# Shaping a minibinder against a DUF4160 domain-containing protein

Our target is a DUF4160 domain-containing protein from a Chloroflexota bacterium, or possibly one domain of it: MPELSRFFGIVIRIHFEDHVPPHFHAIYGEFEAEIAIDGPQLLRGSLPPRGFGMTMEWATIHSDELRLAWDLAKAGRPVARIEPLR

Our starting design is an 83-residue minibinder: SREERLEILKRNMEYFQAQYDAAKARKAAMERYRRRHRQQKKAHGKTKGHPDEGEEELAEELRDLEFILRWYERQYRRLAAAA

Predicted complex (target, then binder):
């Protein structure tokens, strides 16, 4: 899975998957969650609240870039990195 | 569908509400423990002058959960009002 961003111990990755809403993966220590791009909602897995809160802020800022990343992954095309949360 | 989206929001709200309730319970227990054990300590400035790392982490967790819950409440209201 290509890494889109990394910040504060969180790794963001994306890969296309049929039959699920557009989403990305957030990895924070031993936790991994699948989070919907359209309104950052937990779809599967879990994150500690601090990690989820930071991911939610980041995903809200970069919503358009995440939608583009999903569409490129769906098309099998290279996906650009996204700026980390500061 | 709209109903499916509302259901996902409700599940997320319930999940984070449970974490919030558990964190509040842990905070209350910590406060009770400290109250019971304060008179045992010989009071020196270090104990009084330094924040407990566990209290700061718990306060931070509660703030994070409050942010998450408020965000979901807004999304739920917006989606429910679109009917």
């Amino acid at each position: 899975m290509p890494e889109l961003s990394r910040f504060f111990g969180i790794v963001i990755r994306i890969h296309f998957e049929d039959h699920v809403p557009p989403h990305f993966h957030a990895i924070y220590g031993e936790f991994e969650a699948e989070i919907a791009i359209d309104g950052p909602q937990l779809l599967r897995g879990s994150l500690p609240p601090r990690g989820f809160g930071m991911t939610m802020e980041w995903a809200t800022i970069h919503s358009d870039e995440l939608r583009l990343a999903w569409d490129l992954a769906k098309a099998g095309r290279p996906v650009a990195r996204i700026e980390p949360l500061r | 569908s709209r109903e499916e989206r509302l259901e996902i929001l409700k599940r997320n709200m319930e999940y984070f509400q449970a974490q919030y309730d558990a964190a509040k319970a842990r905070k209350a227990a910590m406060e009770r423990y400290r109250r019971r054990h304060r008179q045992q300590k010989k009071a020196h400035g270090k104990t009084k002058g330094h924040p407990d790392e566990g209290e700061e982490e718990l306060a931070e967790e509660l703030r994070d959960l409050e942010f998450i819950l408020r965000w979901y409440e807004r999304q739920y209201r917006r989606l429910a009002a679109a009917a």

Every structure and every effect on binding that we discuss is a computational prediction, and none has been measured.

The site has two neighbouring parts. One is a loop and strand running from target Asp38 to Leu43. The other is a helical surface presenting target Pro49, Arg50, Phe52, Gly53, Met56 and Glu57. The binder's first helix meets the strand through Leu9, Asn12 and Tyr15, and reaches target Phe52 through Phe16. Its second helix, from Glu60 to Tyr72, lies mainly along the helical surface. A script chooses the replacements and makes each new design from the best design so far.

## The target's strand and the nonpolar patch beside it

We begin on the binder's second helix with Tyr72→His. Against the starting design, this variant loses on predicted affinity. The tyrosine rests against target Phe52 and Met56, while with histidine the binder cannot be placed on the target with confidence. A smaller, more polar ring may be a poor partner for those nonpolar side chains. We keep the starting design.

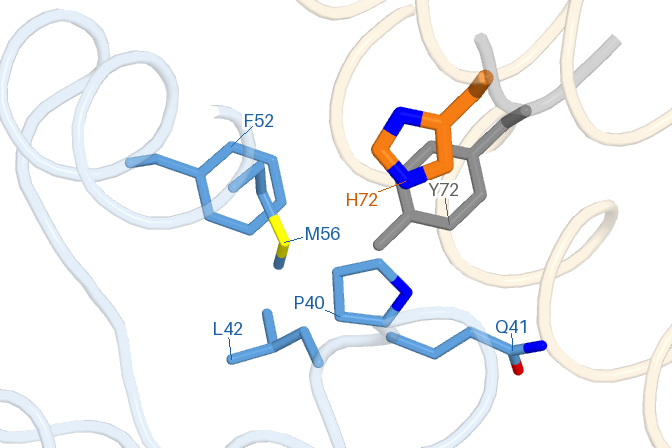
Binder Tyr72→His near target Phe52 and Met56, with the old side chain in gray, the new one in orange and target residues in blue. Here and below, any dashes link polar atoms that lie close in one sampled model; only those that persist from model to model count as bonds in the text.

The next replacement is Ile8→Leu, on the first helix, and the computed verdict is that it stabilizes binding. Isoleucine only grazes target Gln41, whereas leucine settles against it. Elsewhere, binder Leu9 gains a backbone hydrogen bond to that glutamine, and binder Asp64 gains a salt bridge with target Arg50. Leucine branches farther from the backbone than isoleucine, which may suit both the helix and this contact. We carry Leu8 forward.

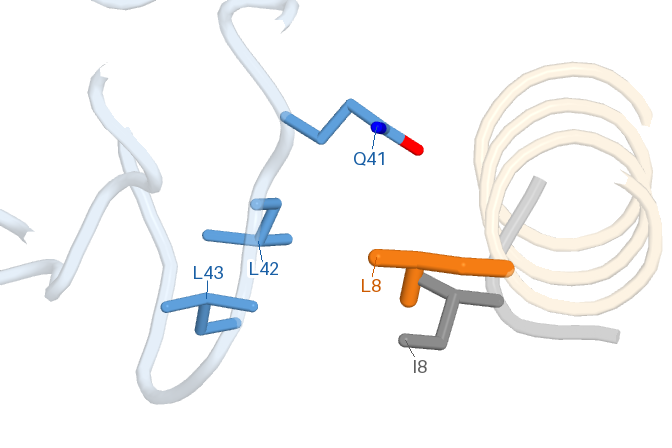
Binder Ile8→Leu beside target Gln41, Leu42 and Leu43.

Let's talk about Leu9→Lys together with Leu65→His. The pair is predicted to hurt binding badly. Binder Leu9 lies against target Gln41, and binder Leu65 against target Pro49. With both made polar, no reliable bound arrangement emerges. Losing a nonpolar contact on each helix could be the cause, but we cannot divide the blame. Both leucines stay.

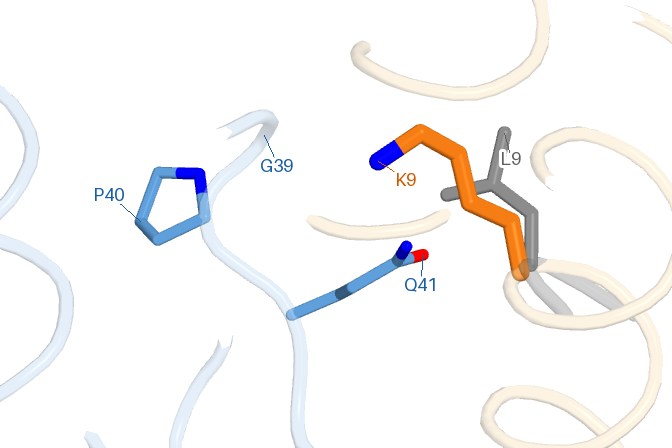
Binder Leu9→Lys with target Gly39, Pro40 and Gln41.

For the binder carrying Asn12→Leu, modelled association is strongly disfavoured relative to the best design so far. This first-helix asparagine touches target Leu42 and hydrogen-bonds to its backbone. A leucine side chain is similar in size but cannot make that bond, and the binder's position becomes uncertain. The strand's backbone seems to need a polar partner here, so Asn12 stays.

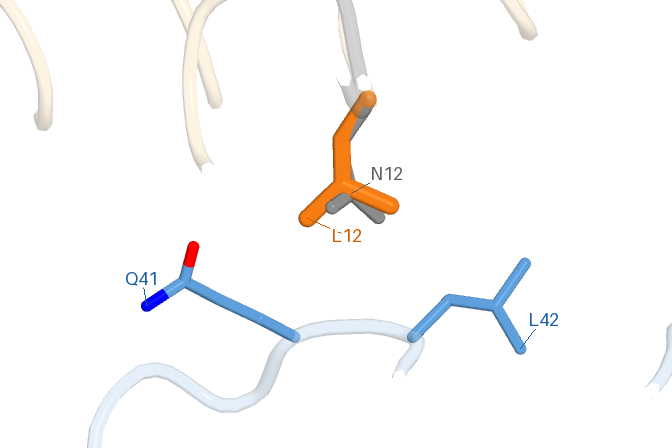
Binder Asn12→Leu, laid onto the earlier design's pose, beside target Gln41 and Leu42.

With Tyr72→Ser, interaction with the target is expected to be essentially unaffected. In the best design so far, the tyrosine touches target Gln41, Phe52 and Met56 and hydrogen-bonds to the backbone of target Pro40. Serine makes no lasting contact, and binder Phe67 also loses touch with target Glu57. The contacts do not explain this tie, but it warns us that smaller size alone cannot account for the histidine result. We keep tyrosine.

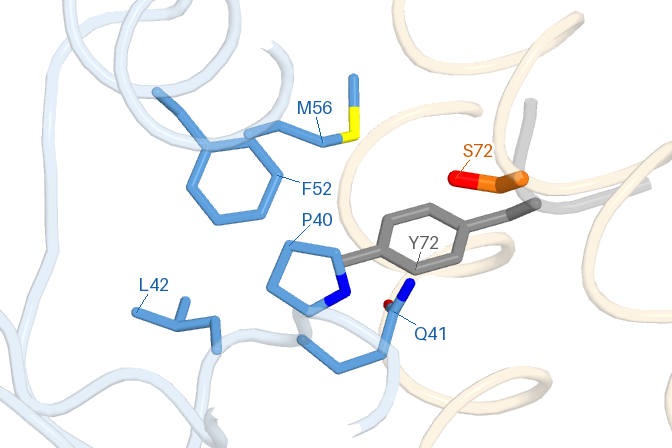
Binder Tyr72→Ser among target Pro40, Gln41, Phe52 and Met56.

For Leu9→Arg, the predicted change in binding is next to none. Arginine keeps the backbone hydrogen bond to target Gln41 but gives up the packing against it, while binder Arg5 picks up a salt bridge with target Asp38. Loss and gain may cancel. Position 9 can apparently hold a positive charge, which casts some suspicion on His65 in the earlier pair, although arginine is not lysine. Leu9 remains.

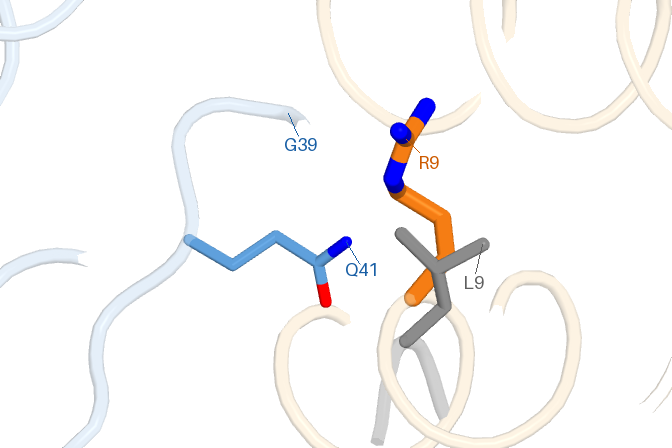
Binder Leu9→Arg next to target Gly39 and Gln41.

## The target's helical surface and the Gly39 loop

Now take Asp64→Gly, on the second helix. Against the best design so far, it loses heavily on predicted affinity. The aspartate sits against target Pro49 and Arg50 and forms a salt bridge with the arginine, while the glycine design has no dependable placement. Glycine removes the side chain altogether and makes a helix more flexible, and either effect could matter. We keep Asp64.

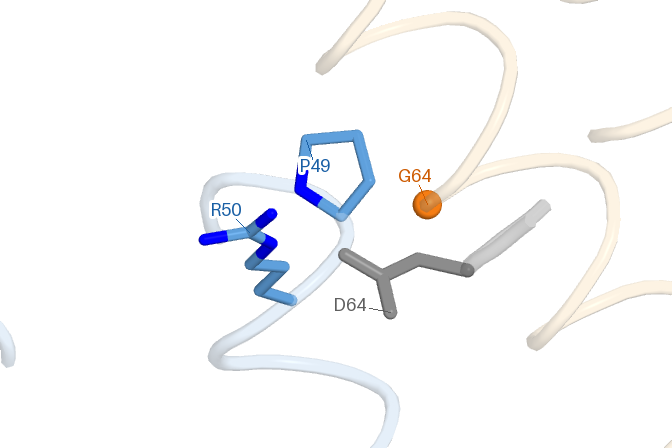
Binder Asp64→Gly opposite target Pro49 and Arg50.

Farther along that helix, the replacement is Trp71→Leu, and the verdict is a predicted stabilization of binding. Both side chains touch target Met56, so the differences lie around them. Binder Gln75 now meets target Gly39 and hydrogen-bonds to the backbone of target Pro40, while binder Tyr72 moves its hydrogen bond from that backbone to the backbone of target Leu42. Packing is lost between binder Leu9 and target Gln41, and between binder Ile68 and target Met56. Perhaps the smaller side chain lets this end of the helix settle against the loop. We carry Leu71 forward.

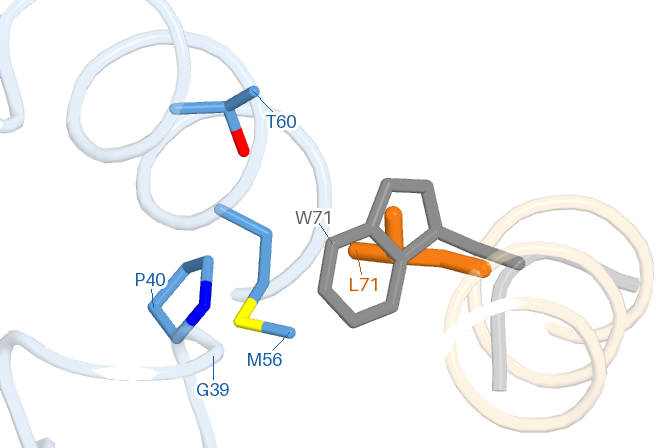
Binder Trp71→Leu with target Gly39, Pro40, Met56 and Thr60.

Let's talk about Tyr72→His again, now with Leu8 and Leu71 in place. It hurts predicted binding severely. Here the tyrosine touches target Gln41, Phe52 and Met56 and bonds to the backbone of target Leu42, and histidine once more leaves the complex ill-defined. Since serine was tolerated earlier, the trouble may be the cost of burying histidine's polar ring in this patch. Tyrosine stays.

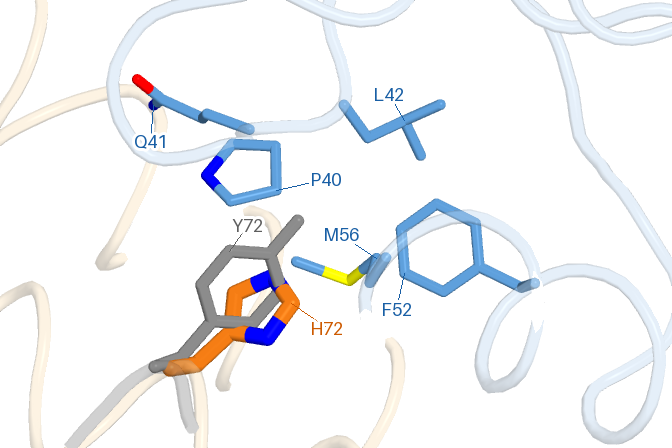
Binder Tyr72→His among target Gln41, Leu42, Phe52 and Met56.

For the binder carrying Gln19→Asn, computed association is on par with the best design so far. This first-helix glutamine only brushes target Pro49, and asparagine, one carbon shorter, has no persistent contact. There is probably little to lose at this edge of the interface. We keep Gln19.

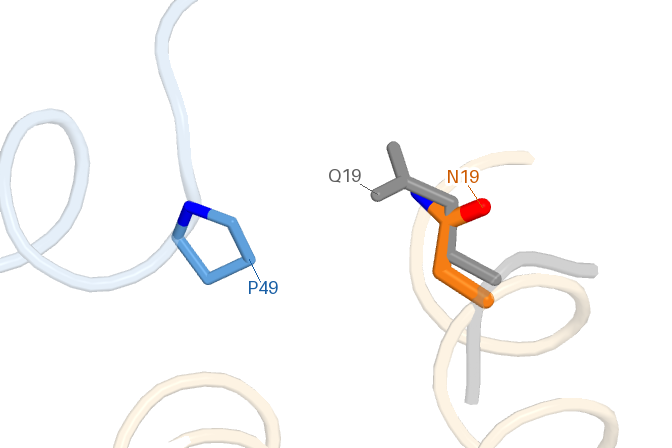
Binder Gln19→Asn near target Pro49.

With Gln75→Asn, on the second helix, interaction with the target is expected to be strongly disfavoured. The glutamine lies against target Gly39 and hydrogen-bonds to the backbones of target Gly39 and Pro40. Asparagine yields no convincing bound structure. It offers the same amide group, so the likely problem is reach: a shortening that passes unnoticed at position 19 matters where the amide has partners to meet. Gln75 stays.

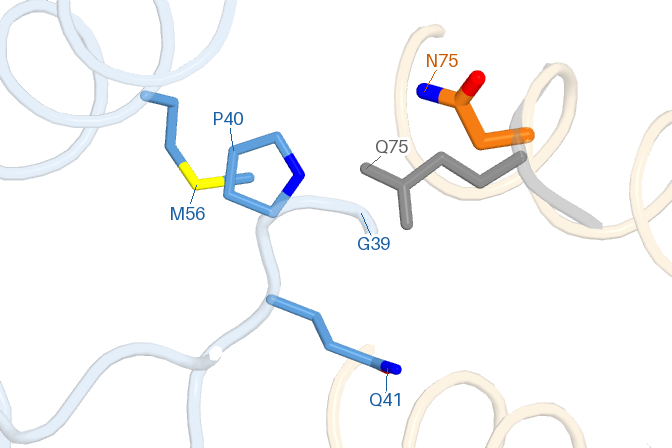
Binder Gln75→Asn, laid onto the earlier design's pose, with target Gly39, Pro40 and Gln41.

For Asp64→Ala, the predicted change in binding is an increase. Alanine still nestles against target Pro49 and Arg50, though the salt bridge is gone. Binder Glu61 gains contact with target Pro49, and binder Gln75 a hydrogen bond to target Gln41. In exchange, binder Leu9 loses its backbone bond to target Gln41, and binder Tyr72 its contact with target Phe52.

Think back to glycine at this position. Both replacements remove the charge, but alanine keeps a methyl group and favours a helix. That suggests packing and helix stability matter more here than the salt bridge. We carry Ala64 forward.

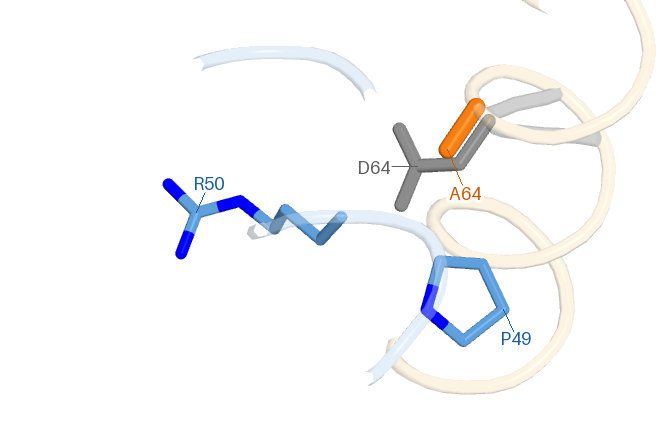
Binder Asp64→Ala opposite target Pro49 and Arg50.

## Around target Leu42 and Phe52

The next design combines Leu58→Ala and Tyr72→Phe. Against the best design so far, it wins on predicted affinity. Both positions are on the second helix, but neither residue at 58 holds a contact with the target. Phe72, lacking the hydroxyl, gives up the hydrogen bond to target Leu42, keeps contact with target Gln41 and Met56, and regains target Phe52. Binder Arg5 also gains a backbone hydrogen bond to target Gln41, and binder Leu8 reaches target Leu43. A wholly nonpolar ring plausibly suits this patch, but we cannot credit either replacement alone. Both go forward.

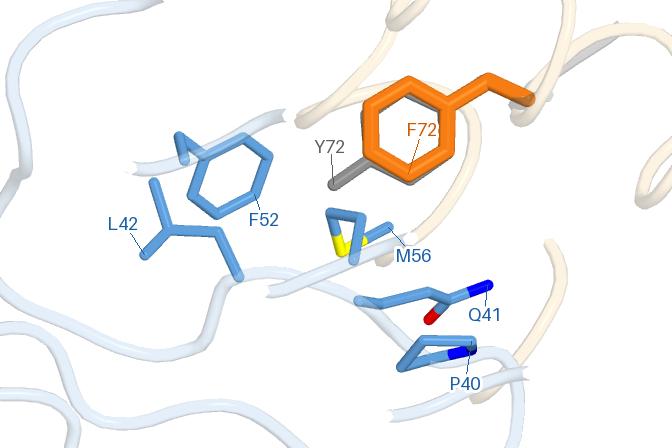
Binder Tyr72→Phe among target Gln41, Leu42, Phe52 and Met56.

Now the replacements are Phe16→Leu and Phe67→Gln, and the computed verdict is that they greatly destabilize binding. On the first helix, Phe16 spans target Leu42 and Phe52. On the second, Phe67 covers target Gly53, whose lack of a side chain leaves room for a flat ring. Without these rings, the binder finds no clear position on the target. Lost nonpolar coverage at either spot could be responsible, and we keep both phenylalanines.

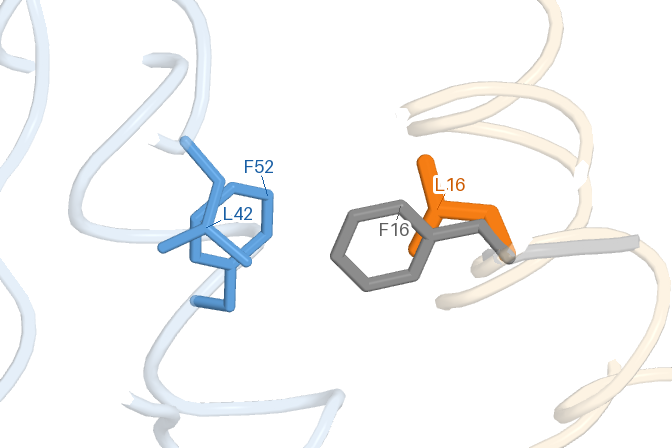
Binder Phe16→Leu, laid onto the earlier design's pose, beside target Leu42 and Phe52.

Let's turn to Tyr15→Ile, on the first helix. It makes no real difference to predicted binding. The tyrosine leans on target Leu42, and isoleucine makes no consistent contact. Binder Asn12 and Phe16 also touch that leucine, which may be why this contact can be spared. Tyr15 remains.

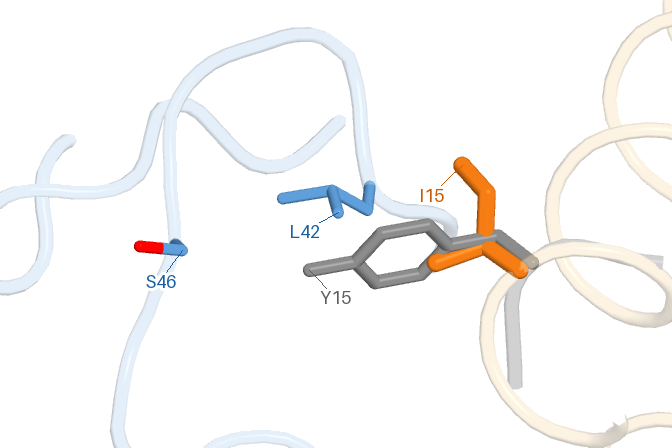
Binder Tyr15→Ile near target Leu42 and Ser46.

For the binder carrying Arg5→Tyr and Phe16→Ile, both on the first helix, modelled association is strongly disfavoured relative to the best design so far. Tyr5 keeps the backbone hydrogen bond to target Gln41, rests against that residue and bonds to the backbone of target Asp38. Ile16 still touches target Phe52 but no longer reaches target Leu42.

The effects spread. Binder Leu9 and Asn12 gain interactions with target Gln41, but binder Tyr15 leaves target Leu42, binder Ala64 leaves target Pro49, and binder Phe67 shifts from target Gly53 to Met56. New contacts, then, do not guarantee a better prediction. Both designs lacking Phe16 fare badly, which points toward that ring, although neither isolates it. We keep Arg5 and Phe16.

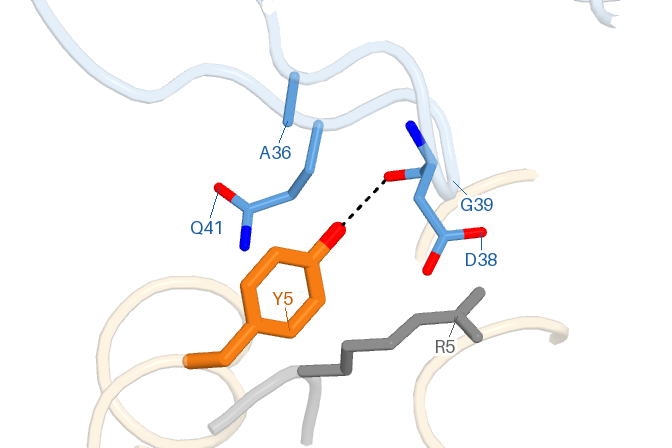
Binder Arg5→Tyr with target Ala36, Asp38, Gly39 and Gln41.

## Charged positions, near target Arg50 and farther out

With Glu60→Leu, on the second helix, interaction with the target is expected to stay about the same. Glutamate forms a salt bridge with target Arg50, and leucine lies against that residue instead. Arginine has a hydrocarbon stem as well as a charged tip, so one kind of contact may stand in for the other. Glu60 stays.

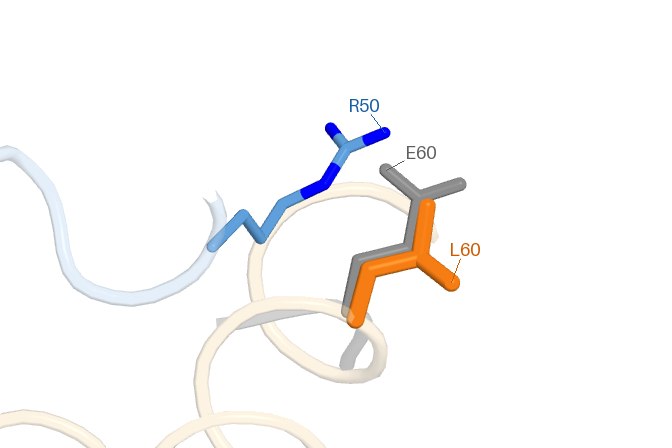
Binder Glu60→Leu beside target Arg50.

For Lys42→Arg, on the binder's first helix, the predicted change in binding is negligible. Neither side chain has a regular partner on the target, and both are positively charged, so the interface probably feels little difference. We keep the lysine.

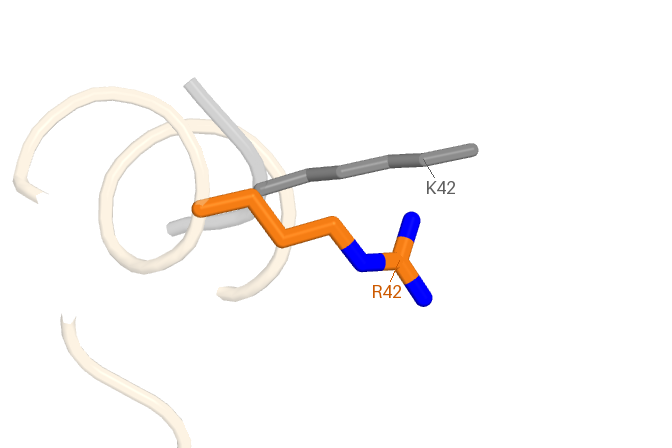
Binder Lys42→Arg, with no target residue close enough to be drawn.

Now consider Ala64→Asp, which restores the starting residue. Against the best design so far, it ties on predicted affinity. Aspartate keeps the contacts with target Pro49 and Arg50 and recovers the salt bridge. Alanine's earlier advantage does not reappear, so it may depend on the surrounding sequence, which now includes Ala58 and Phe72. Once again, the salt bridge brings no net predicted gain. Ala64 remains.

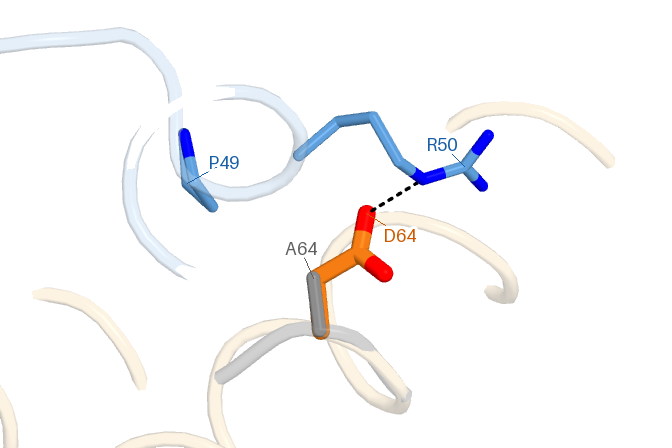
Binder Ala64→Asp opposite target Pro49 and Arg50.

## The interface as a whole

The best design overall carries Ile8→Leu, Leu58→Ala, Asp64→Ala, Trp71→Leu and Tyr72→Phe. It is predicted to bind far better than the starting design, and its interface is modelled with confidence.

Here is its sequence: SREERLELLKRNMEYFQAQYDAAKARKAAMERYRRRHRQQKKAHGKTKGHPDEGEEEAAEELRALEFILRLFERQYRRLAAAA

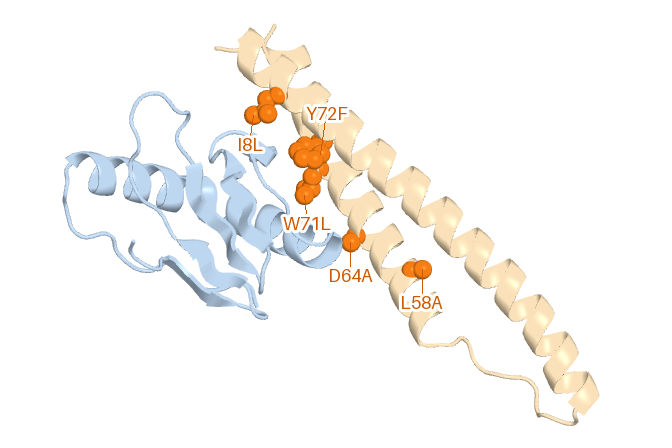
The whole final complex, with the target in pale blue, the binder in pale orange and the side chains that differ from the start as orange spheres.

So what does this target want from a binder? Along its loop and strand, the predictions favour amides that can reach the backbone: binder Asn12 for target Leu42, and binder Gln75 for target Gly39 and Pro40. They also favour leucine at binder position 8, against target Gln41 and Leu43.

Across the helical surface, they favour nonpolar side chains of suitable size. At binder position 71, leucine does better than tryptophan against target Met56. The best design has phenylalanines at 16, 67 and 72, covering target Leu42, Phe52, Gly53 and Met56, and Leu65 on target Pro49, though the evidence for each comes from paired replacements. Binder Ile68 sits in the middle of this surface and is untested. Position 64 accepts alanine or aspartate, while binder positions 9, 15, 19, 42 and 60 tolerate the single replacements tried.

The predictions argue against histidine at binder position 72, glycine at 64, leucine at 12 and a shorter amide at 75. They also counsel caution in giving up Phe16, Leu65 or Phe67. On the whole, they favour well-fitted packing and hydrogen bonds from Asn12 and Gln75 to the target's backbone over salt bridges to its Arg50.